# A nanobody at the helix and strand surface of SepF

An arginine stood on a strand of the target, offering a positive charge at its tip and hydrogen-bonding groups along its backbone. Nearby ran a helix in which lysines were interspersed with hydrophobic residues. This site belonged to the cell division protein SepF from an unclassified member of Candidatus Altiarchaeales, and the binder was a nanobody of 125 residues. All structures and all changes in binding described here were computed, and none was measured.

Target sequence: MGVLDIFSGGKPGREEEIDINEFLEGISHVDEDTAKAWVEVMKLERAEDVDSITSKLEANNIVVIDISPMLKNKEGIKKSVMELKKVCLEIDGDIGRVSSHQIIAVPEGMRVRKS

Starting nanobody: EVQLQASGGGFVQPGGSLRLSCAASGYTLSRDSMGWFRQAPGKEREFVSAISRYDPSDTYYADSVKGRFTISRDNSKNTVYLQMNSLRAEDTATYYCAPFLDGWDPYDEDDYLYWGQGTQVTVSS

Backbone model:
């Protein structure tokens, strides 16, 4: 049982999609006290949450953002994502979508890509 | 604040060609996946074409335009192009460009972040 058991939540032989929240929870528990940076898992519940997310990005952290609390407010989601894209551009980071309800913002020097 | 500007529309006869451009001020389009939609009077806005920010060969087309339209991008000019050939009367519409995040559905209008001003394409004899 190596480090991979912590990260996946899945079992050997599975080929299903990884639940990104479950995967990220495993990563965040590895060694929080000595981490050089964090992957923050946050929710977008209101427009004001953009400020909290921005603070994490400016501290050089990755933020995975659950937009499910705002799914019925598509205009609010789009406005918040636009604000986060401006922040990411300013810090030379990036923002992208990782699933139907999850967006990822990354700090300086990182990029989001689909493989 | 962010201003998307679609341009290059005009009047053209059936069988003609136009090249549309999508540019932005205050924002870097080369870091966005971009799509084109169109809307004719009295109709819903419909998907036309899209291109990935990472791979210029990763392109998408509505069936109605496949083989006639070509999307491309020039990151040095911060511009996305739509080359429209063999134009038909049913291509008459206002054409809009918009960014979307990768991993979303490029065919779904609701997965596009915001819309700028469109450019009118009129195909008429």
């Amino acid at each position: 049982m190596g480090v991979l058991d912590i990260f996946s939540g899945g079992k050997p032989g599975r080929e299903e999609e990884i639940d990104i929240n479950e995967f990220l929870e495993g990563i965040s528990h590895v060694d929080e006290d000595t981490a050089k940076a964090w992957v923050e898992v946050m929710k977008l519940e209101r427009a004001e949450d953009v400020d909290s997310i921005t603070s994490k990005l400016e501290a050089n952290n990755i933020v995975v953002i659950d937009i499910s609390p705002m799914l019925k407010n598509k205009e609010g989601i789009k406005k918040s994502v636009m604000e986060l894209k401006k922040v990411c551009l300013e810090i030379d980071g990036d923002i992208g979508r990782v699933s139907s309800h999850q967006i990822i913002a990354v700090p300086e020097g990182m990029r989001v890509r689909k493989s | 604040e962010v201003q998307l500007q679609a341009s290059g529309g005009g009047f053209v006869q059936p069988g003609g060609s136009l090249r549309l451009s999508c540019a932005a001020s205050g924002y870097t389009l080369s870091r966005d996946s971009m799509g084109w939609f169109r809307q004719a009077p009295g109709k819903e806005r419909e998907f036309v074409s899209a291109i990935s920010r990472y791979d210029p060969s990763d392109t998408y087309y509505a069936d109605s335009v496949k083989g006639r339209f070509t999307i491309s991008r020039d990151n040095s000019k911060n511009t996305v192009y739509l080359q429209m050939n063999s134009l038909r009367a049913e291509d008459t519409a206002t054409y809009y460009c918009a960014p979307f995040l990768d991993g979303w559905d490029p065919y779904d209008e609701d997965d596009y972040l915001y819309w700028g001003q469109g450019t009118q394409v009129t195909v008429s004899s």

Numbering ran sequentially along each chain, without an antibody scheme. The target's arginine was R97, on the strand that began at D94. The helical face extended from K74 to L89, and loops supplied G93 and the stretch from R111 to K114.

At the start, the nanobody's CDR1 lay by the target's K85, L89 and G93, its CDR2 reached D94, I95, V112 and R113, and its CDR3 spanned R97, K78 and V81. Every mutation was in the nanobody, and each mutant was compared with the parent sequence, meaning the best design up to that point.

## D102->N

D102->N ranked about the same as the parent sequence and was not kept. This CDR3 residue formed a backbone-to-backbone hydrogen bond with the target's R97, as either aspartate or asparagine. Such a bond needs no particular side chain, which probably explained why the charge could be spared.

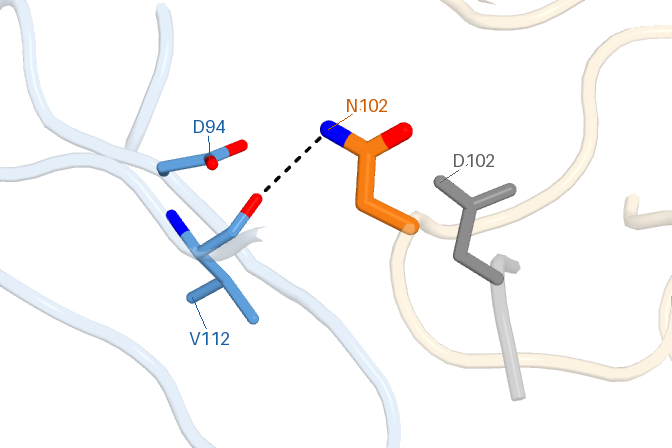
D102->N beside the target's D94 and V112, with the old side chain in gray, the new one in orange and target residues in blue. Each close-up shows one of several predicted models, with close polar atoms joined by dashes; the text counts only contacts that most of the models share.

## F100->G + G103->S

Predicted affinity was higher for F100->G + G103->S, which became the parent sequence. In CDR3, position 100 had no lasting contact with the target before or after. Position 103 traded a glancing contact with the target's R97 for one with K114, while the nanobody's W104 came to rest against the target's S99. These small differences did not explain the gain. Moving a glycine may have changed the shapes available to the loop.

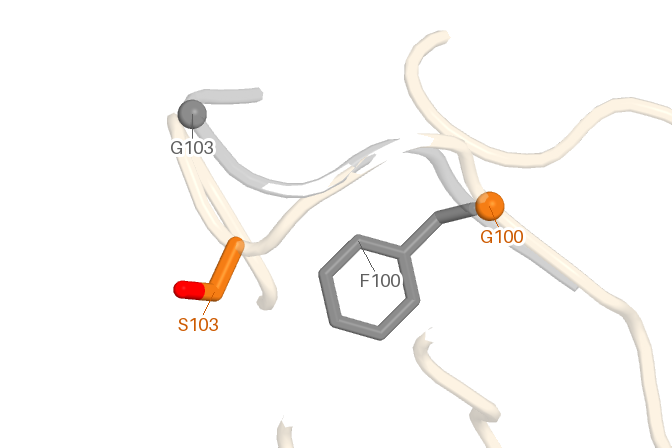
F100->G + G103->S, with the old binder laid onto the new pose and no target residue near enough to be drawn.

## T28->V

T28->V left predicted affinity essentially unchanged, and threonine stayed. In CDR1, T28 had made no persistent contact, whereas valine lay against the target's L89. The nanobody's Y27 also gained contact with M82 on the helix, and its L101 and L113 with K85. Valine suited a leucine neighbor chemically, but the added contacts brought no evident advantage.

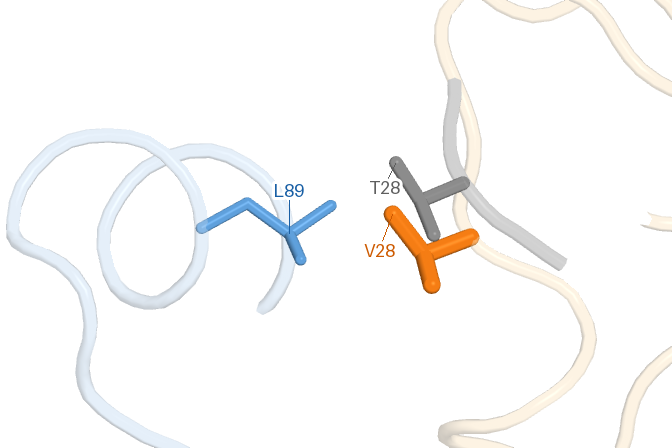
T28->V beside the target's L89.

## S103->G

The reversion S103->G ranked worse, so serine was retained. Serine had brushed the target's K114, and glycine brushed both R97 and K114. The nanobody's W104 lost the target's S99, although its L101 and L113 gained R97 and K85, respectively. This mutant showed that serine contributed when G100 was present, perhaps because a residue with a side chain made CDR3 less flexible.

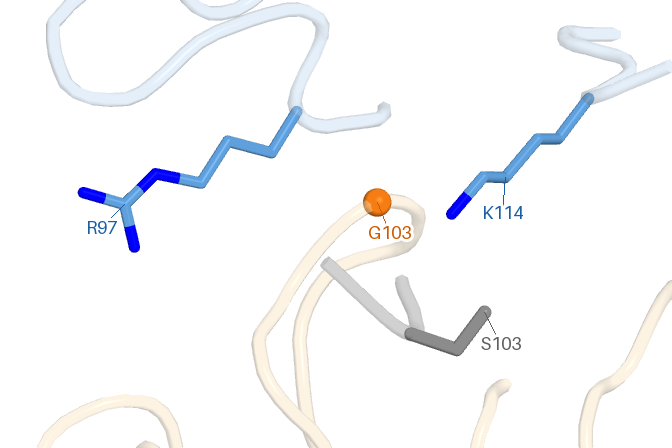
S103->G near the target's R97 and K114, with the old binder laid onto the new pose.

## D110->P

D110->P lowered predicted affinity and was discarded. In CDR3, D110 had rested against the target's K74 and formed a salt bridge with it. The mutant could not be placed reliably on the target, so its contacts were unknown. Proline removes the charge and restricts the backbone, and either effect could have mattered.

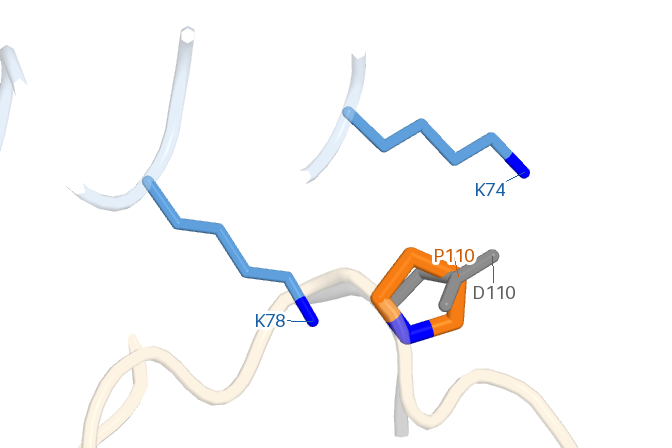
D110->P near the target's K74 and K78, with the mutant laid onto the earlier design's pose.

## Y54->F + L113->S

Y54->F + L113->S ranked below the parent sequence, which remained in place. Y54 in CDR2 had lain along the target's R113 and K114, and L113 in CDR3 against K78, V81 and M82. No dependable binding position emerged for the mutant. Serine would cover a hydrophobic patch poorly, but the loss of the tyrosine hydroxyl could not be ruled out as a cause.

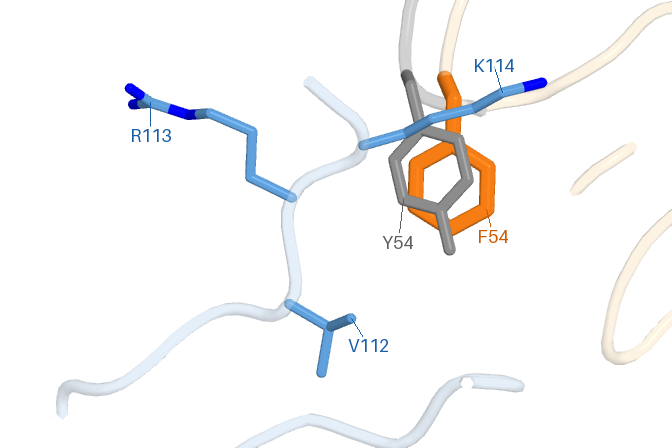
Y54->F beside the target's V112, R113 and K114.

## R31->E

With R31->E, predicted affinity was far lower, and the mutation was rejected. R31 in CDR1 had leaned on the target's L89 and hydrogen-bonded to the backbone of G93, despite the like charge of the target's R111 nearby. The mutant's placement was too uncertain to read. Glutamate might have seemed a good partner for R111, but it cannot donate a hydrogen bond to a backbone carbonyl, and the target's acidic D92 and D94 were also close. Arginine's reach and donor groups probably outweighed the repulsion.

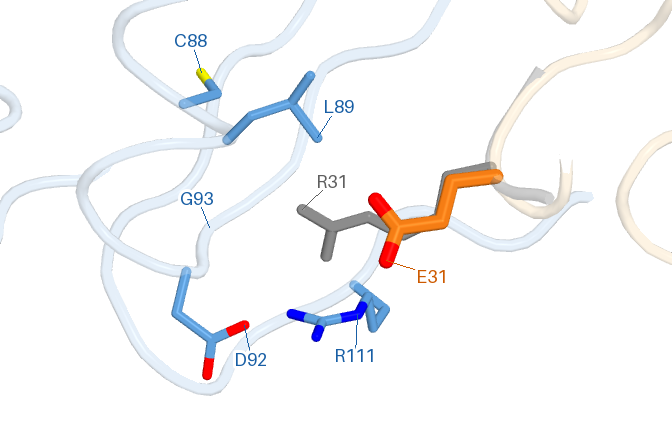
R31->E near the target's L89, D92, G93 and R111, with the mutant laid onto the earlier design's pose.

## D32->A + D111->N

D32->A + D111->N ranked level with the parent sequence and was not adopted. D32 in CDR1 had formed a salt bridge with the target's K85, and D111 in CDR3 with R97. Alanine only grazed L89, and asparagine K85. The nanobody was also modelled in a different pose, so the tie did not establish that these bridges were dispensable in the original one.

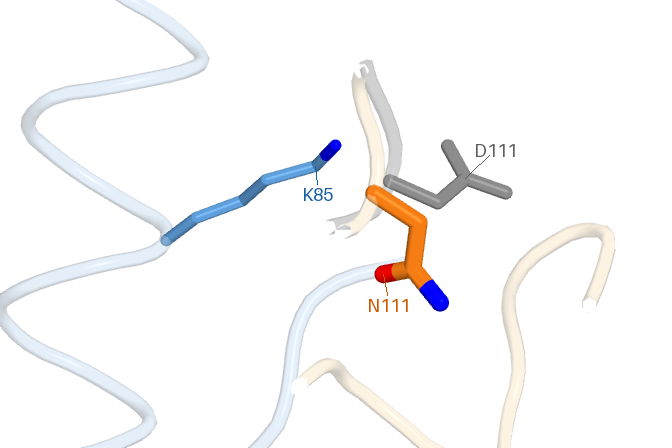
D111->N near the target's K85, with the old binder laid onto the new pose.

## S103->I

S103->I ranked better and became the parent sequence. Where serine had only skimmed the target's K114, isoleucine settled against V81 and made a backbone hydrogen bond to R97. The nanobody's L113 also gained contact with the target's K85. The order at position 103 was now glycine, serine, isoleucine, from least to most favored. A branched hydrophobic side chain plausibly both restrained the loop and covered the helix's valine, holding the backbone next to the strand.

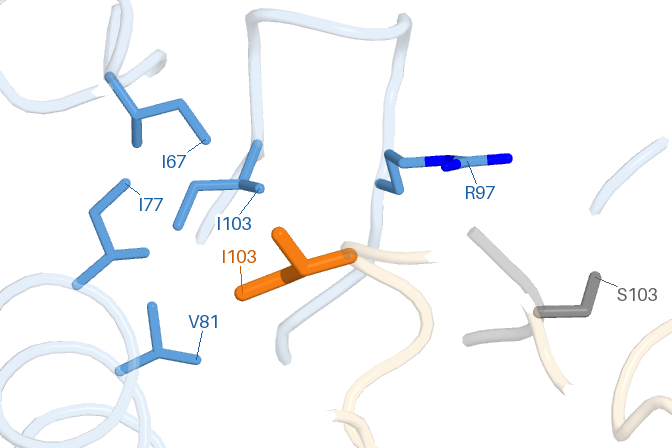
S103->I among the target's I67, I77, V81 and R97, with the old binder laid onto the new pose.

## R31->N + Y54->D

Predicted affinity fell with R31->N + Y54->D, and neither mutation was kept. In this parent sequence, R31 had a salt bridge to the target's D92 as well as its contacts with L89 and G93; asparagine merely grazed K85 and L89. Y54 had covered the target's V112, R113 and K114, which aspartate hardly reached. Elsewhere, the nanobody's D102 gained R97 and its L113 lost K85. Both replacements were shorter, suggesting that reach mattered even where an acid faced basic residues, though the cost could not be divided between them.

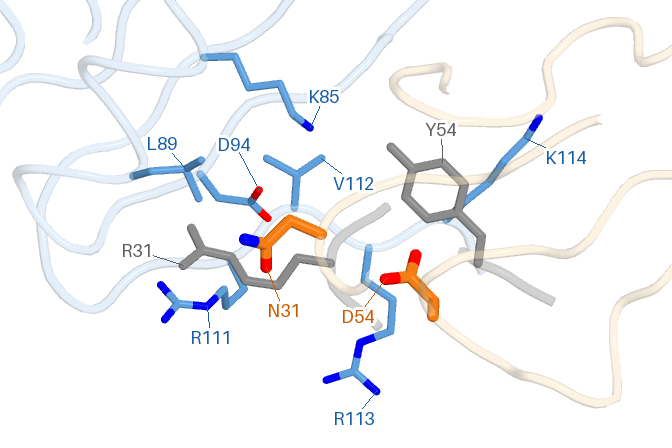
R31->N + Y54->D near the target's K85, L89, V112, R113 and K114.

## R53->K + Y114->V

R53->K + Y114->V ranked worse, leaving the parent sequence unchanged. R53 in CDR2 had combined a salt bridge to the target's D94 with hydrogen bonds to the backbone of I95 and V112. Lysine kept only the bond to I95, and the nanobody's G100 gained a backbone hydrogen bond to K85. Position 114 in CDR3 had no consistent target contact in either form. The likeliest explanation was that lysine could not match arginine's broad array of donors, although an indirect effect of the valine remained possible.

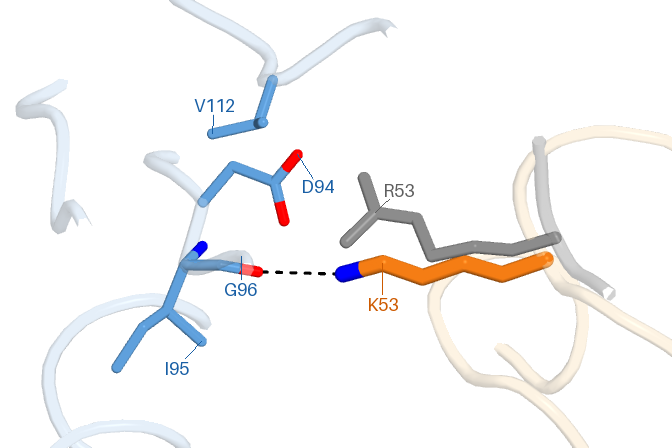
R53->K beside the target's D94, I95, G96 and V112.

## Y112->D + L113->F

Y112->D + L113->F ranked far worse and was dropped. In CDR3, the backbone of Y112 had hydrogen-bonded to the target's K78, and L113 had rested on M82 and K85. The mutant yielded no trustworthy pose. Losing the ring at 112 might have disturbed the loop, or phenylalanine might have fitted poorly at 113, but the two could not be distinguished.

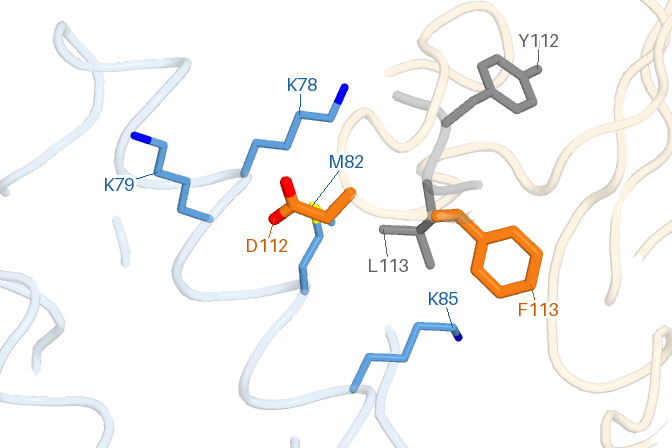
Y112->D + L113->F near the target's K78, M82 and K85, with the mutant laid onto the earlier design's pose.

## D110->W + L113->Y

Predicted affinity was far higher for D110->W + L113->Y, the new parent sequence. D110 had touched only the target's K74, whereas tryptophan spread across K74, E75 and K78 and made a backbone hydrogen bond to K78. Tyrosine kept leucine's contacts with M82 and K85, and the nanobody's L101 gained M82. Lysine and glutamate have hydrocarbon stems against which a ring can lie, so broader coverage of the helix was a plausible reason for the gain. Neither mutation was tested alone.

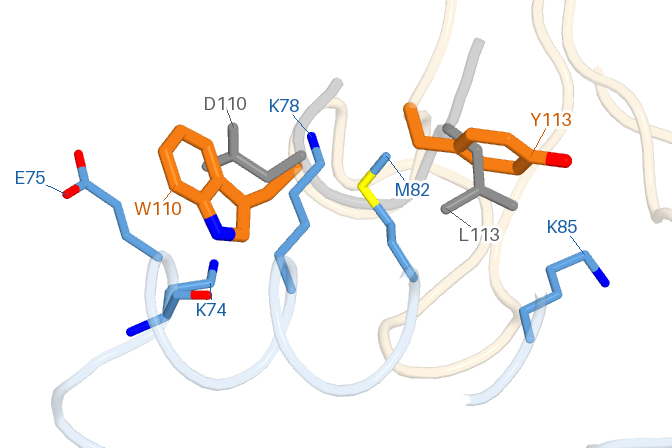
D110->W + L113->Y along the target's K74, E75, K78, M82 and K85.

## D32->S + S33->D

D32->S + S33->D made no appreciable difference to the ranking and was not carried forward. In CDR1, serine replaced the salt bridge from D32 to the target's K85 with a hydrogen bond, while position 33 remained without a stable contact. The nanobody's D102 gained a salt bridge to the target's K114, and its Y113 lost K85. Either these changes offset one another or the charge at 32 mattered little.

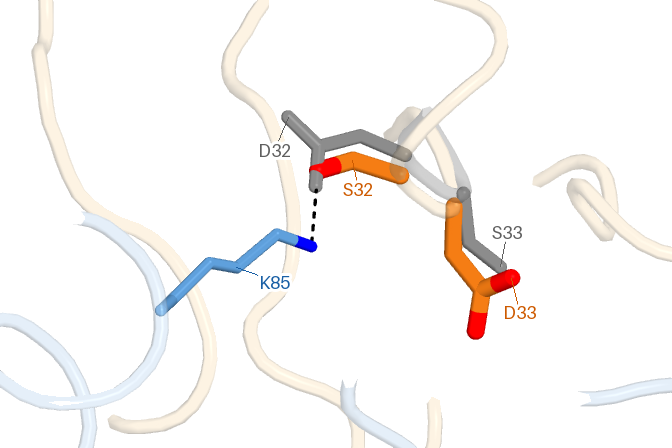
D32->S + S33->D near the target's K85.

## D102->E + Y113->L

D102->E + Y113->L ranked far below the parent sequence and was rejected. D102 had just brushed the target's R97, and glutamate brushed R97 and K114. Leucine met V81 and M82, where tyrosine had met M82 and K85. The pose shifted: the nanobody's W110 gained I67 and R97 and its R53 bonded to the backbone of V112, but its L101 lost M82, and its I103 lost both V81 and the hydrogen bond to R97. Tyrosine may have helped keep CDR3 aligned on the helix, though glutamate could also have displaced it.

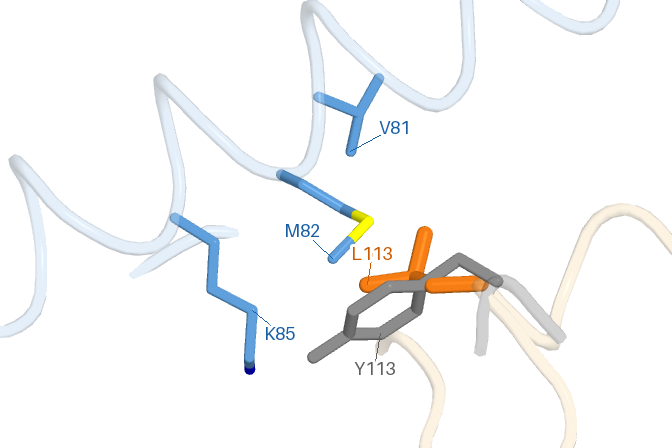
Y113->L beside the target's V81, M82 and K85, with the old binder laid onto the new pose.

## D102->E + W110->D

D102->E + W110->D gave lower predicted affinity and was not kept. Glutamate again added only a light touch on the target's K114 to that on R97. Aspartate at 110 lay against K74 and formed a salt bridge with it, but gave up tryptophan's contacts with E75 and K78, including the backbone hydrogen bond. This was consistent with coverage being worth more than an exposed ion pair, although the accompanying D102->E prevented a clean attribution.

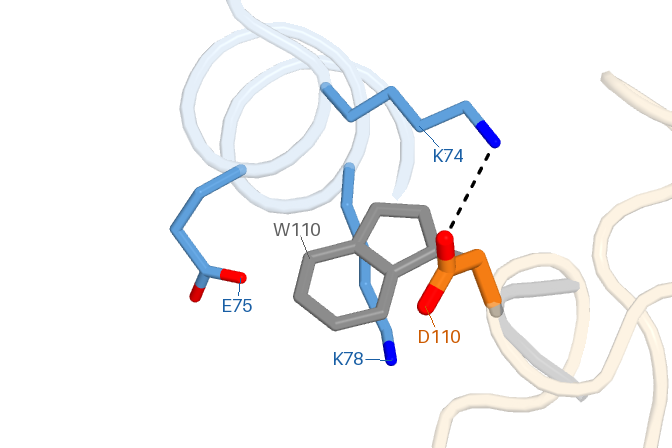
W110->D beside the target's K74, E75 and K78.

## What the predictions favored

The best design carried F100->G + G103->I + D110->W + L113->Y, all in CDR3. It ranked far better than the starting nanobody, and its interface was predicted with confidence.

Final nanobody: EVQLQASGGGFVQPGGSLRLSCAASGYTLSRDSMGWFRQAPGKEREFVSAISRYDPSDTYYADSVKGRFTISRDNSKNTVYLQMNSLRAEDTATYYCAPGLDIWDPYDEWDYYYWGQGTQVTVSS

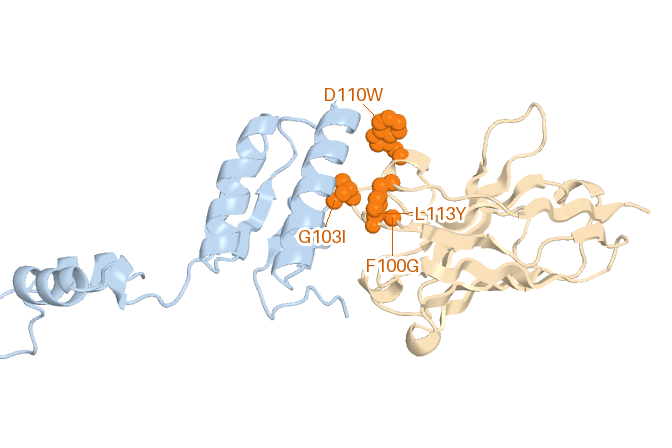
The final complex, with the target in pale blue, the nanobody in pale orange and side chains that differ from the start as orange spheres.

Along the target's helix, the predictions favored large hydrophobic and aromatic side chains. The best isolated case was the nanobody's I103, which covered I77 and V81 while its backbone bonded to R97. W110 and Y113, favored as a pair, covered the helix from K74 to K85, supported by the nanobody's W104 on K74, I77 and K78, its L101 on M82, and the backbone bond from its Y112 to K78. The nanobody's D108 and D32 paired with K74 and K85, although the acid at 32 appeared replaceable.

At the target's strand and loops, the predictions favored long hydrogen-bond donors: the nanobody's R31 for the backbone of G93, and its R53 for D94 and the backbone of I95. Its Y54 supplied a ring for the target's V112, R113 and K114.

The predictions disfavored glutamate at the nanobody's position 31, glycine at 103 and proline at 110. On the weaker evidence of paired mutations, they also argued against lysine at 53, glutamate at 102 and shrinking the side chains at 54, 110, 112 or 113. Although the site was rich in positive charge, no mutant that introduced an acid ranked better; the favored design covered the stems of the lysines and bonded to the exposed backbone.